Minibinder substitutions against an Fe-S cluster protector protein

The target is the Fe-S cluster protector protein from a Chloroflexota bacterium.

Target sequence: MTETHDVACSRCGRTAAGIAEPPVAGDVGQLVYDHVCRECWSEWFEQSVNVINHHGLNPALREHRLQLYEIMKEFLNIPGRTPSQ

Starting binder sequence: GEVVDYLYRIVEKALKVVFDVIRNAPPDEEVYRFIERVREELVELLKRLIDETEDEEVAAALSEILKEFKYLFEILFRMFREKRRERRRRR

Predicted complex (target, then binder):
């Protein structure tokens, strides 16, 4: 059984269990792993469907995935810089 | 390189097909199994290619594609389940 790690969650502020591995590619995935608790990640996952529908995003399109990731960082209150766009 | 770009485009096409199916088809068990099979086949393909390549940069790039694909597919599965949930409330 993979041991979980605790994070000081950037969104809710609680020290709570994080997710077992980076859930998305790149620097964003590492930031989520380091800073977001499992509960807040789950809330983003539920919200992401609404984001896609509201903004008319198509996950097959790279530009739309980048937009989705920017919205994710804002929702999760993740600090840091978006590389190159 | 070019092989990584080619595989990324294949993954994008698979995402497009699945996304279109979720939006247009009734959310029944056969659609669920189709979506799951697409995910399973692409995950297996990417894992095999990662294991077979000797180029560390290619392996790393494919691993990033695999991670992104898994994430986006989980969103697609969620969209499918929400569509099924809405259909039940309207009956």
């Amino acid at each position: 059984m993979t041991e979980t790690h605790d994070v000081a969650c950037s969104r809710c502020g609680r020290t709570a269990a994080g997710i077992a591995e980076p859930p998305v590619a790149g620097d964003v995935g590492q930031l989520v792993y380091d800073h977001v608790c499992r509960e807040c990640w789950s809330e983003w996952f539920e919200q992401s469907v609404n984001v896609i529908n509201h903004h008319g995003l198509n996950p097959a399109l790279r530009e739309h995935r980048l937009q989705l990731y920017e919205i994710m960082k804002e929702f999760l209150n993740i600090p840091g810089r978006t590389p190159s766009q | 390189g070019e092989v990584v770009d080619y595989l990324y485009r294949i993954v994008e096409k698979a995402l497009k097909v699945v996304f279109d199916v979720i939006r247009n088809a009734p959310p029944d068990e056969e659609v669920y199994r189709f979506i799951e099979r697409v995910r399973e086949e692409l995950v297996e393909l990417l894992k095999r290619l990662i294991d077979e390549t000797e180029d560390e940069e290619v392996a790393a790039a494919l691993s990033e594609i695999l991670k992104e694909f898994k994430y986006l597919f989980e969103i697609l599965f969620r969209m499918f389940r929400e569509k099924r949930r809405e259909r039940r409330r309207r009956r």

All structures and outcomes here come from a prediction model, not from measurement, and real binding may differ.

1. Q: What happens when the starting binder receives E12→R in helix 1 and E74→Q in helix 3?

A: Computed binding goes down, and the starting binder remains the working design. Binder E12 originally forms a salt bridge with target R65, while binder E74 rests against target F45. The variant cannot be placed reliably, so its contacts are unknown. An arginine facing another arginine could cause repulsion, but this design cannot separate the two substitutions.

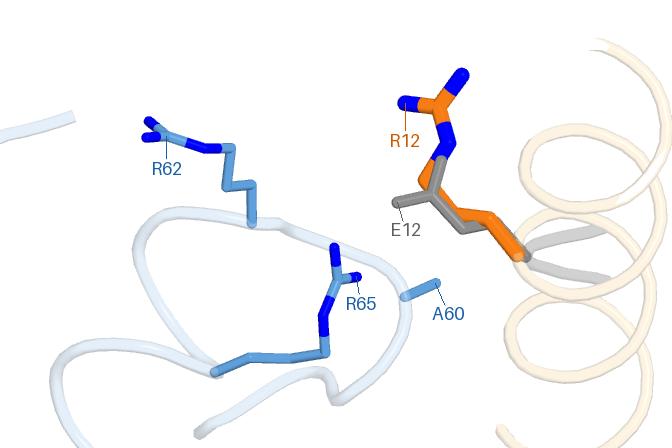
E12→R near target A60, R62 and R65, with the old side chain gray, the new one orange and target residues blue. Each close-up shows one of several predicted models, with close polar atoms joined by dashes; some don't hold up in repeat predictions, and the text doesn't count them.

2. Q: How does Y71→L, in binder helix 3, affect the complex?

A: It is predicted to stabilize the complex, and this becomes the working design. The tyrosine touched target V24, W41, F45 and Y69 and hydrogen-bonded to target W44. Leucine keeps only W41 and F45. Elsewhere, binder F19 reaches target I52 and binder K67 gains a hydrogen bond to the backbone of target P22, while binder E64 loses one to the backbone of target G26. A smaller nonpolar side chain may let the binder settle better against this aromatic patch.

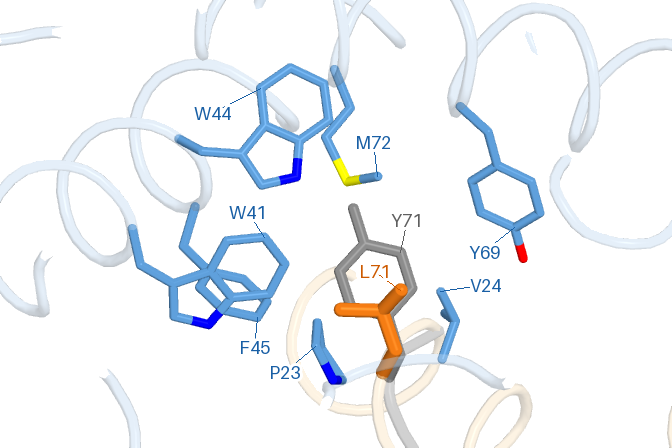
Y71→L among target P23, V24, W41, W44, F45, Y69 and M72.

3. Q: What follows from combining Y8→E in helix 1 with I75→T in helix 3?

A: The design ranks far lower and is set aside. In the working design, binder Y8 lies against target R65 and hydrogen-bonds to it, and binder I75 covers target F45 and S48. The model finds no dependable arrangement for the variant. Threonine offers less nonpolar surface to the target helix, a plausible cost, though Y8→E may also contribute.

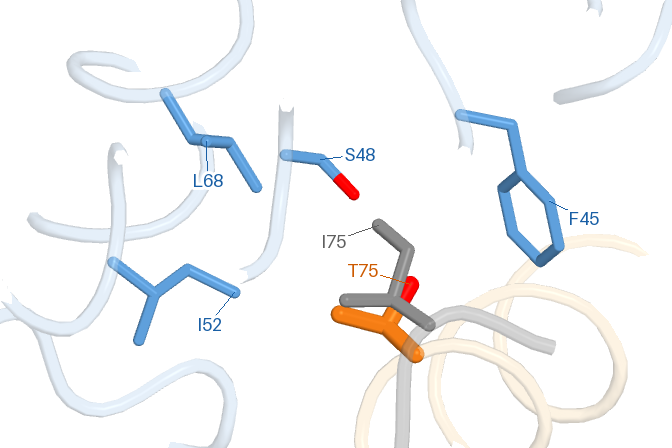
I75→T beside target F45, S48, I52 and L68.

4. Q: What does E12→K do on its own?

A: Computed binding drops sharply, and the working design stays as it is. Lysine reverses the charge that paired with target R65, and the binder's position becomes uncertain. With only one substitution involved, the loss belongs to position 12. The likely cause is a positive charge brought close to target R65 and R62.

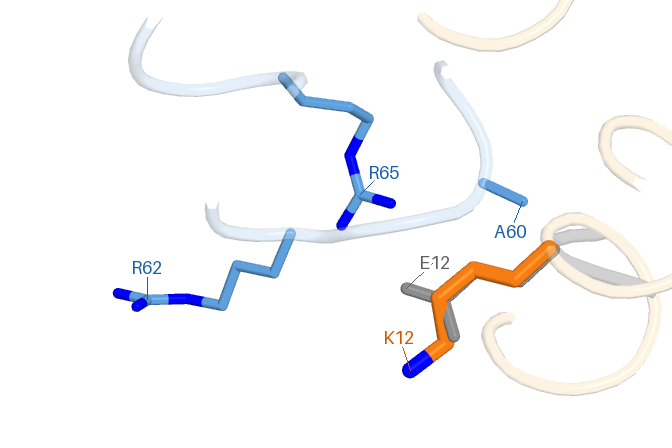
E12→K near target A60, R62 and R65.

5. Q: And if the same position takes E12→I?

A: The ranking is essentially unchanged, so E12 is retained. Isoleucine gives up the salt bridge with target R65 and touches target A60 instead. Binder Y8, L15 and F19 also lose nonpolar contacts with target R65, A60 and I52, respectively. The salt bridge is evidently replaceable, which suggests that lysine's problem goes beyond losing it.

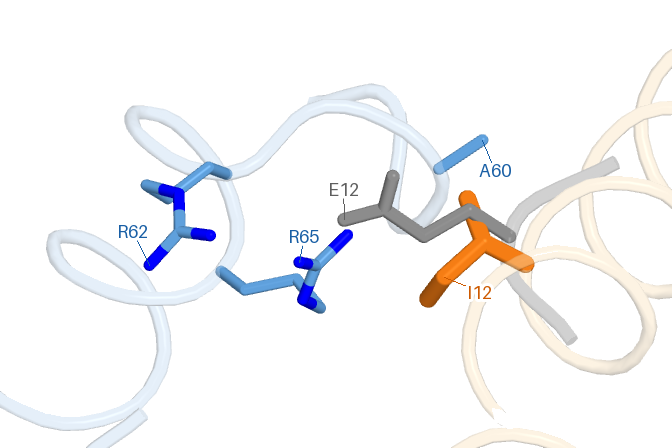
E12→I near target A60, R62 and R65.

6. Q: How does the binder fare with Y8→Q in helix 1 and E68→N in helix 3?

A: It comes out ahead in the prediction, and both substitutions enter the working design. Binder Y8 engaged target R65, whereas Q8 touches and hydrogen-bonds to target Q85. Binder E68 had a salt bridge with target R65 and a hydrogen bond to target Y69, whereas N68 bonds to the backbone of target A25. Neutral amides can both donate and accept hydrogen bonds, which may suit these loop partners. Either substitution, or both, could supply the gain.

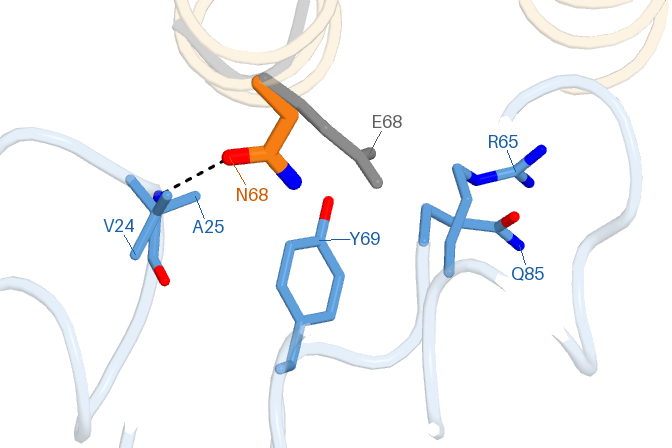
E68→N with target V24, A25, R65, Y69 and Q85.

7. Q: What is the effect of E12→N together with E64→A in helix 3?

A: The pair is expected to hurt badly and is not kept. It removes the charge that binder E12 presents to target R65 and trims binder E64, which leaned on target A25. No trustworthy placement emerges. Since uncharged isoleucine was tolerated at position 12, losing that salt bridge is an incomplete explanation. Asparagine itself, the alanine or the combined loss of two acids could be responsible.

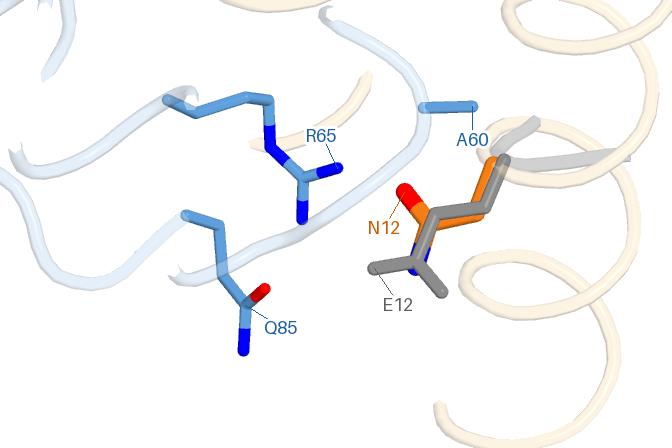
E12→N, with the variant overlaid on the earlier design's pose, near target A60, R65 and Q85.

8. Q: What comes of L15→W in helix 1?

A: This design ranks much lower, so L15 stays. Leucine sits against target A60, but tryptophan only grazes it. The neighbouring contacts rearrange: binder Q8 loses target Q85, and binder E12 lies less closely against target R65 while reaching target L61 and the backbone of R62. The backbone of binder K16 gains a hydrogen bond to target N58. The bulky ring probably shifts helix 1 along this loop, and the new contacts do not compensate.

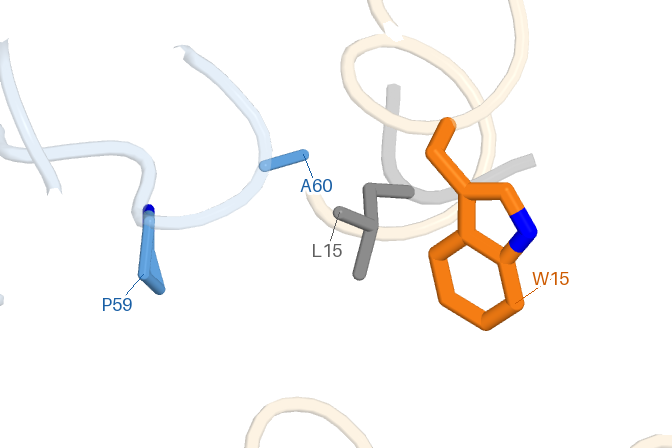
L15→W beside target P59 and A60.

9. Q: How do F19→H in helix 1 and K67→A in helix 3 perform together?

A: They are predicted to destabilize the complex greatly, and neither is adopted. Binder F19 spans target I52, N58 and P59, but the smaller, more polar histidine keeps only P59. Binder K67 lies along target P23 and V24 and bonds to the backbone of P22, while alanine keeps only V24. Binder N68 also loses its bond to target A25. Contacts thin out at two separate sites, so the damage cannot be assigned to one.

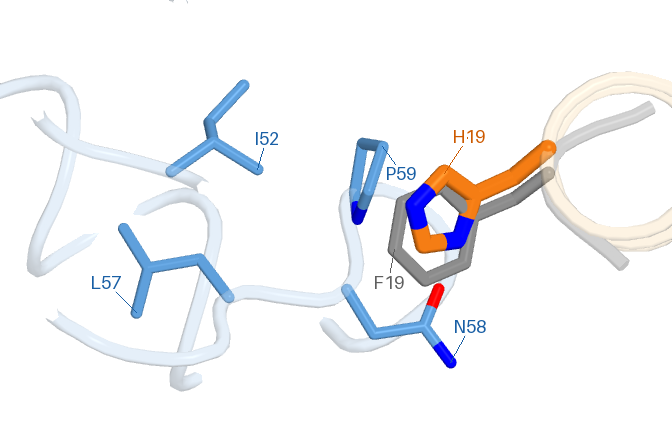
F19→H with target I52, L57, N58 and P59.

10. Q: What about F19→L paired with L76→F in helix 3?

A: Computed binding falls steeply, leaving the working design unchanged. The pair removes the ring that covered target I52, N58 and P59 and adds one at binder position 76, where leucine only brushed target P59. The resulting complex is too uncertain to read. Leucine may be too small at 19, or phenylalanine too crowded at 76.

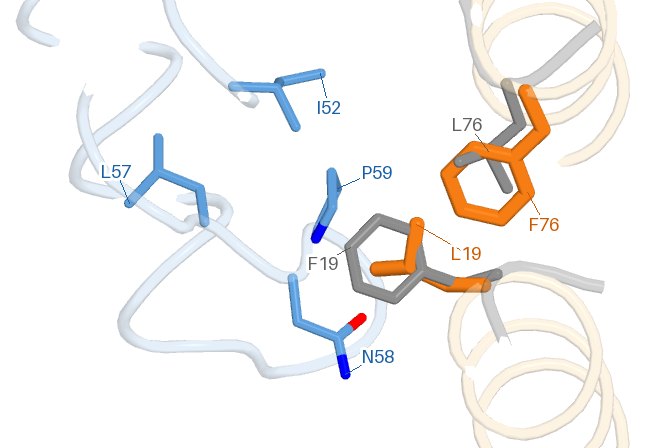
F19→L and L76→F near target I52, L57, N58 and P59.

11. Q: Where does a design with K67→A and L72→D, both in helix 3, land?

A: It finishes far behind in the prediction and is dropped. Binder K67 held the target's P22 to V24 loop, and binder L72 rested against target R65. The variant has no reliable docked position. Aspartate might seem a natural partner for arginine, but putting a charge in a sheltered nonpolar spot can be costly. K67→A, shared with design 9, is also a suspect.

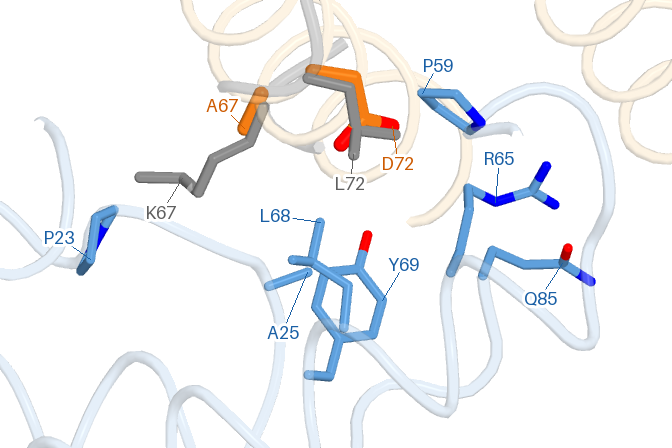
K67→A and L72→D, overlaid on the earlier design's pose, with target P23, A25, P59, R65, L68, Y69 and Q85.

12. Q: What results from E64→D and R88→L, both in helix 3?

A: Computed binding goes up, and the working design takes both. The shorter aspartate touches target A25 just as glutamate did. Binder position 88 has no persistent contact with the target before or after. The contacts do not explain this gain or show which substitution provides it.

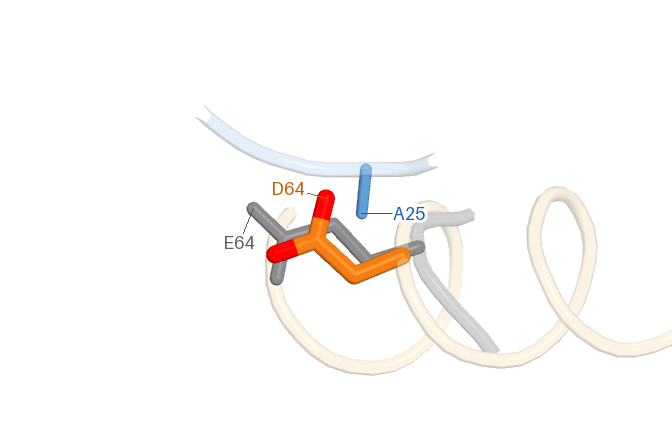
E64→D next to target A25.

13. Q: What difference does K67→R make?

A: The prediction is about level, and K67 remains. Arginine reproduces lysine's hydrogen bond to the backbone of target P22 and its contacts with target P23 and V24. Both side chains offer a long stem ending in a hydrogen-bond donor, which appears to suit this loop.

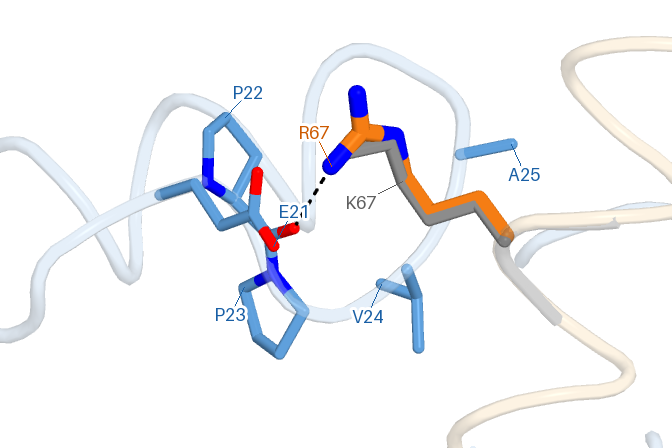
K67→R along target E21, P22, P23, V24 and A25.

14. Q: How does E12→D combine with L72→M?

A: The design ranks lower and is not carried forward. Binder D12 keeps the salt bridge with target R65 but no longer lies against its side chain, and binder Q8 loses its hydrogen bond to target Q85. Methionine at binder position 72 keeps target R65 and adds target L68 and Y69. That wider reach does not put the pair ahead, though methionine's own effect is unknown.

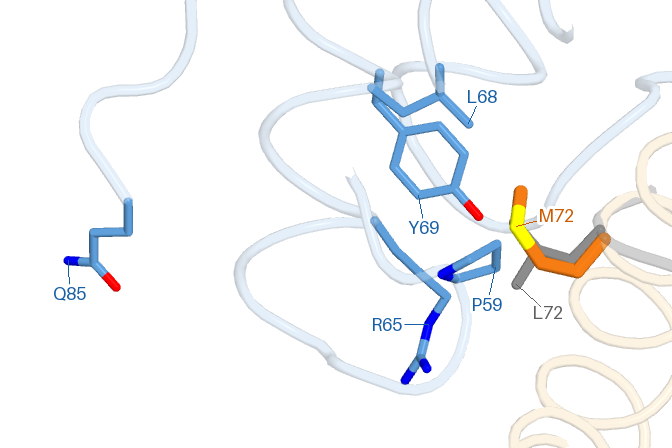
L72→M among target P59, R65, L68, Y69 and Q85.

15. Q: And E12→D with S63→K in helix 3?

A: This pair is also expected to hurt, so the working design stands. Binder position 63 makes no lasting target contact with either side chain. Binder D12 again keeps only the salt bridge with target R65, binder Q8 again loses its bond to target Q85, and binder K16 slips off target A60. The repeated pattern suggests that the shorter acid disturbs helix 1, although E12→D is never tested alone.

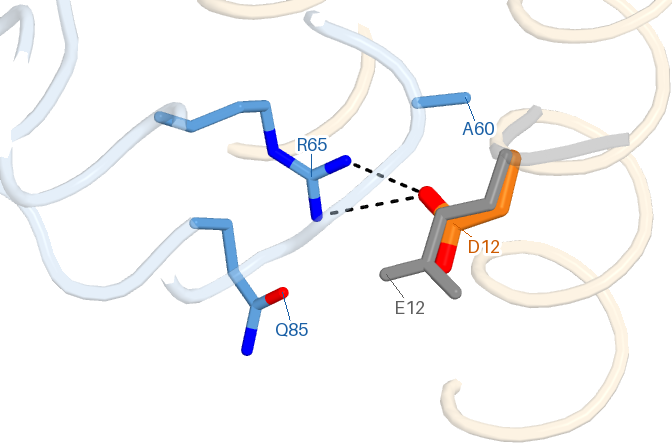
E12→D near target A60, R65 and Q85.

16. Q: What does E12→K do now that the working design carries the substitutions from designs 6 and 12?

A: Once more it is predicted to destabilize the complex severely, and E12 stays. The acid that paired with target R65 is gone, and the model cannot settle on a placement. Seeing this in two backgrounds strengthens the inference that positive charge is unwelcome here.

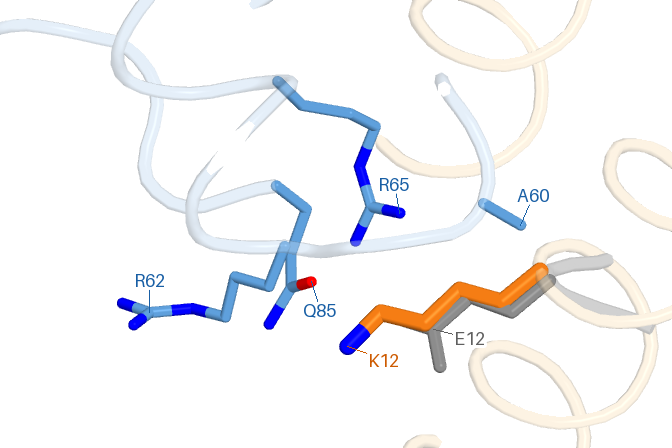
E12→K, overlaid on the earlier design's pose, near target A60, R62, R65 and Q85.

17. Q: What is the outcome of R78→L in helix 3?

A: It is expected to help and joins the working design. Binder R78 lay across target F45, E46 and V49 and formed a salt bridge with E46. Leucine touches the same residues without the salt bridge. Exposed charge pairs often contribute little because water competes for them, so covering F45 and V49 with a nonpolar side chain is probably worth more.

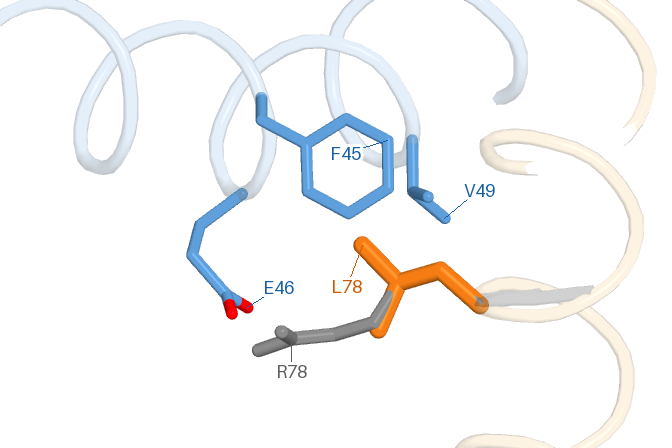
R78→L against target F45, E46 and V49.

Design 17 is the best overall. It carries Y8→Q, E64→D, E68→N, Y71→L, R78→L and R88→L, ranks far higher than the starting binder, and has a confidently predicted interface.

Final binder sequence: GEVVDYLQRIVEKALKVVFDVIRNAPPDEEVYRFIERVREELVELLKRLIDETEDEEVAAALSDILKNFKLLFEILFLMFREKRRERLRRR

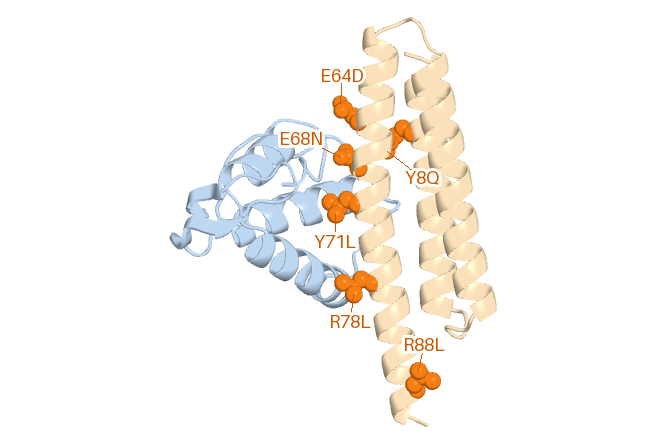
The whole final complex, with the target pale blue, the binder pale orange and the side chains that differ from the start as orange spheres.

Against this target, the predictions favor a nonpolar face on binder helix 3. L71, I75, L78 and M79 cover target V24, W41, F45, V49 and I52, and leucine is individually preferred to tyrosine at 71 and to arginine at 78. On helix 1, they favor keeping L15 against target A60 and F19 across target I52, N58 and P59. Near target R65, they favor binder L72 and E12, with isoleucine tolerated at 12.

At the target's loops, the predictions favor hydrogen bonding: binder K67 or R67 to the backbone of target P22, binder N68 to the backbone of target A25, and binder Q8 to target Q85. The last two are supported only as a pair, as are binder D64 and L88.

The clearest things to avoid are positive charge at binder position 12 and tryptophan at 15. More tentatively, because they appear only in pairs, the predictions disfavor aspartate or asparagine at 12, smaller side chains at 19, alanine at 67, aspartate at 72 and threonine at 75.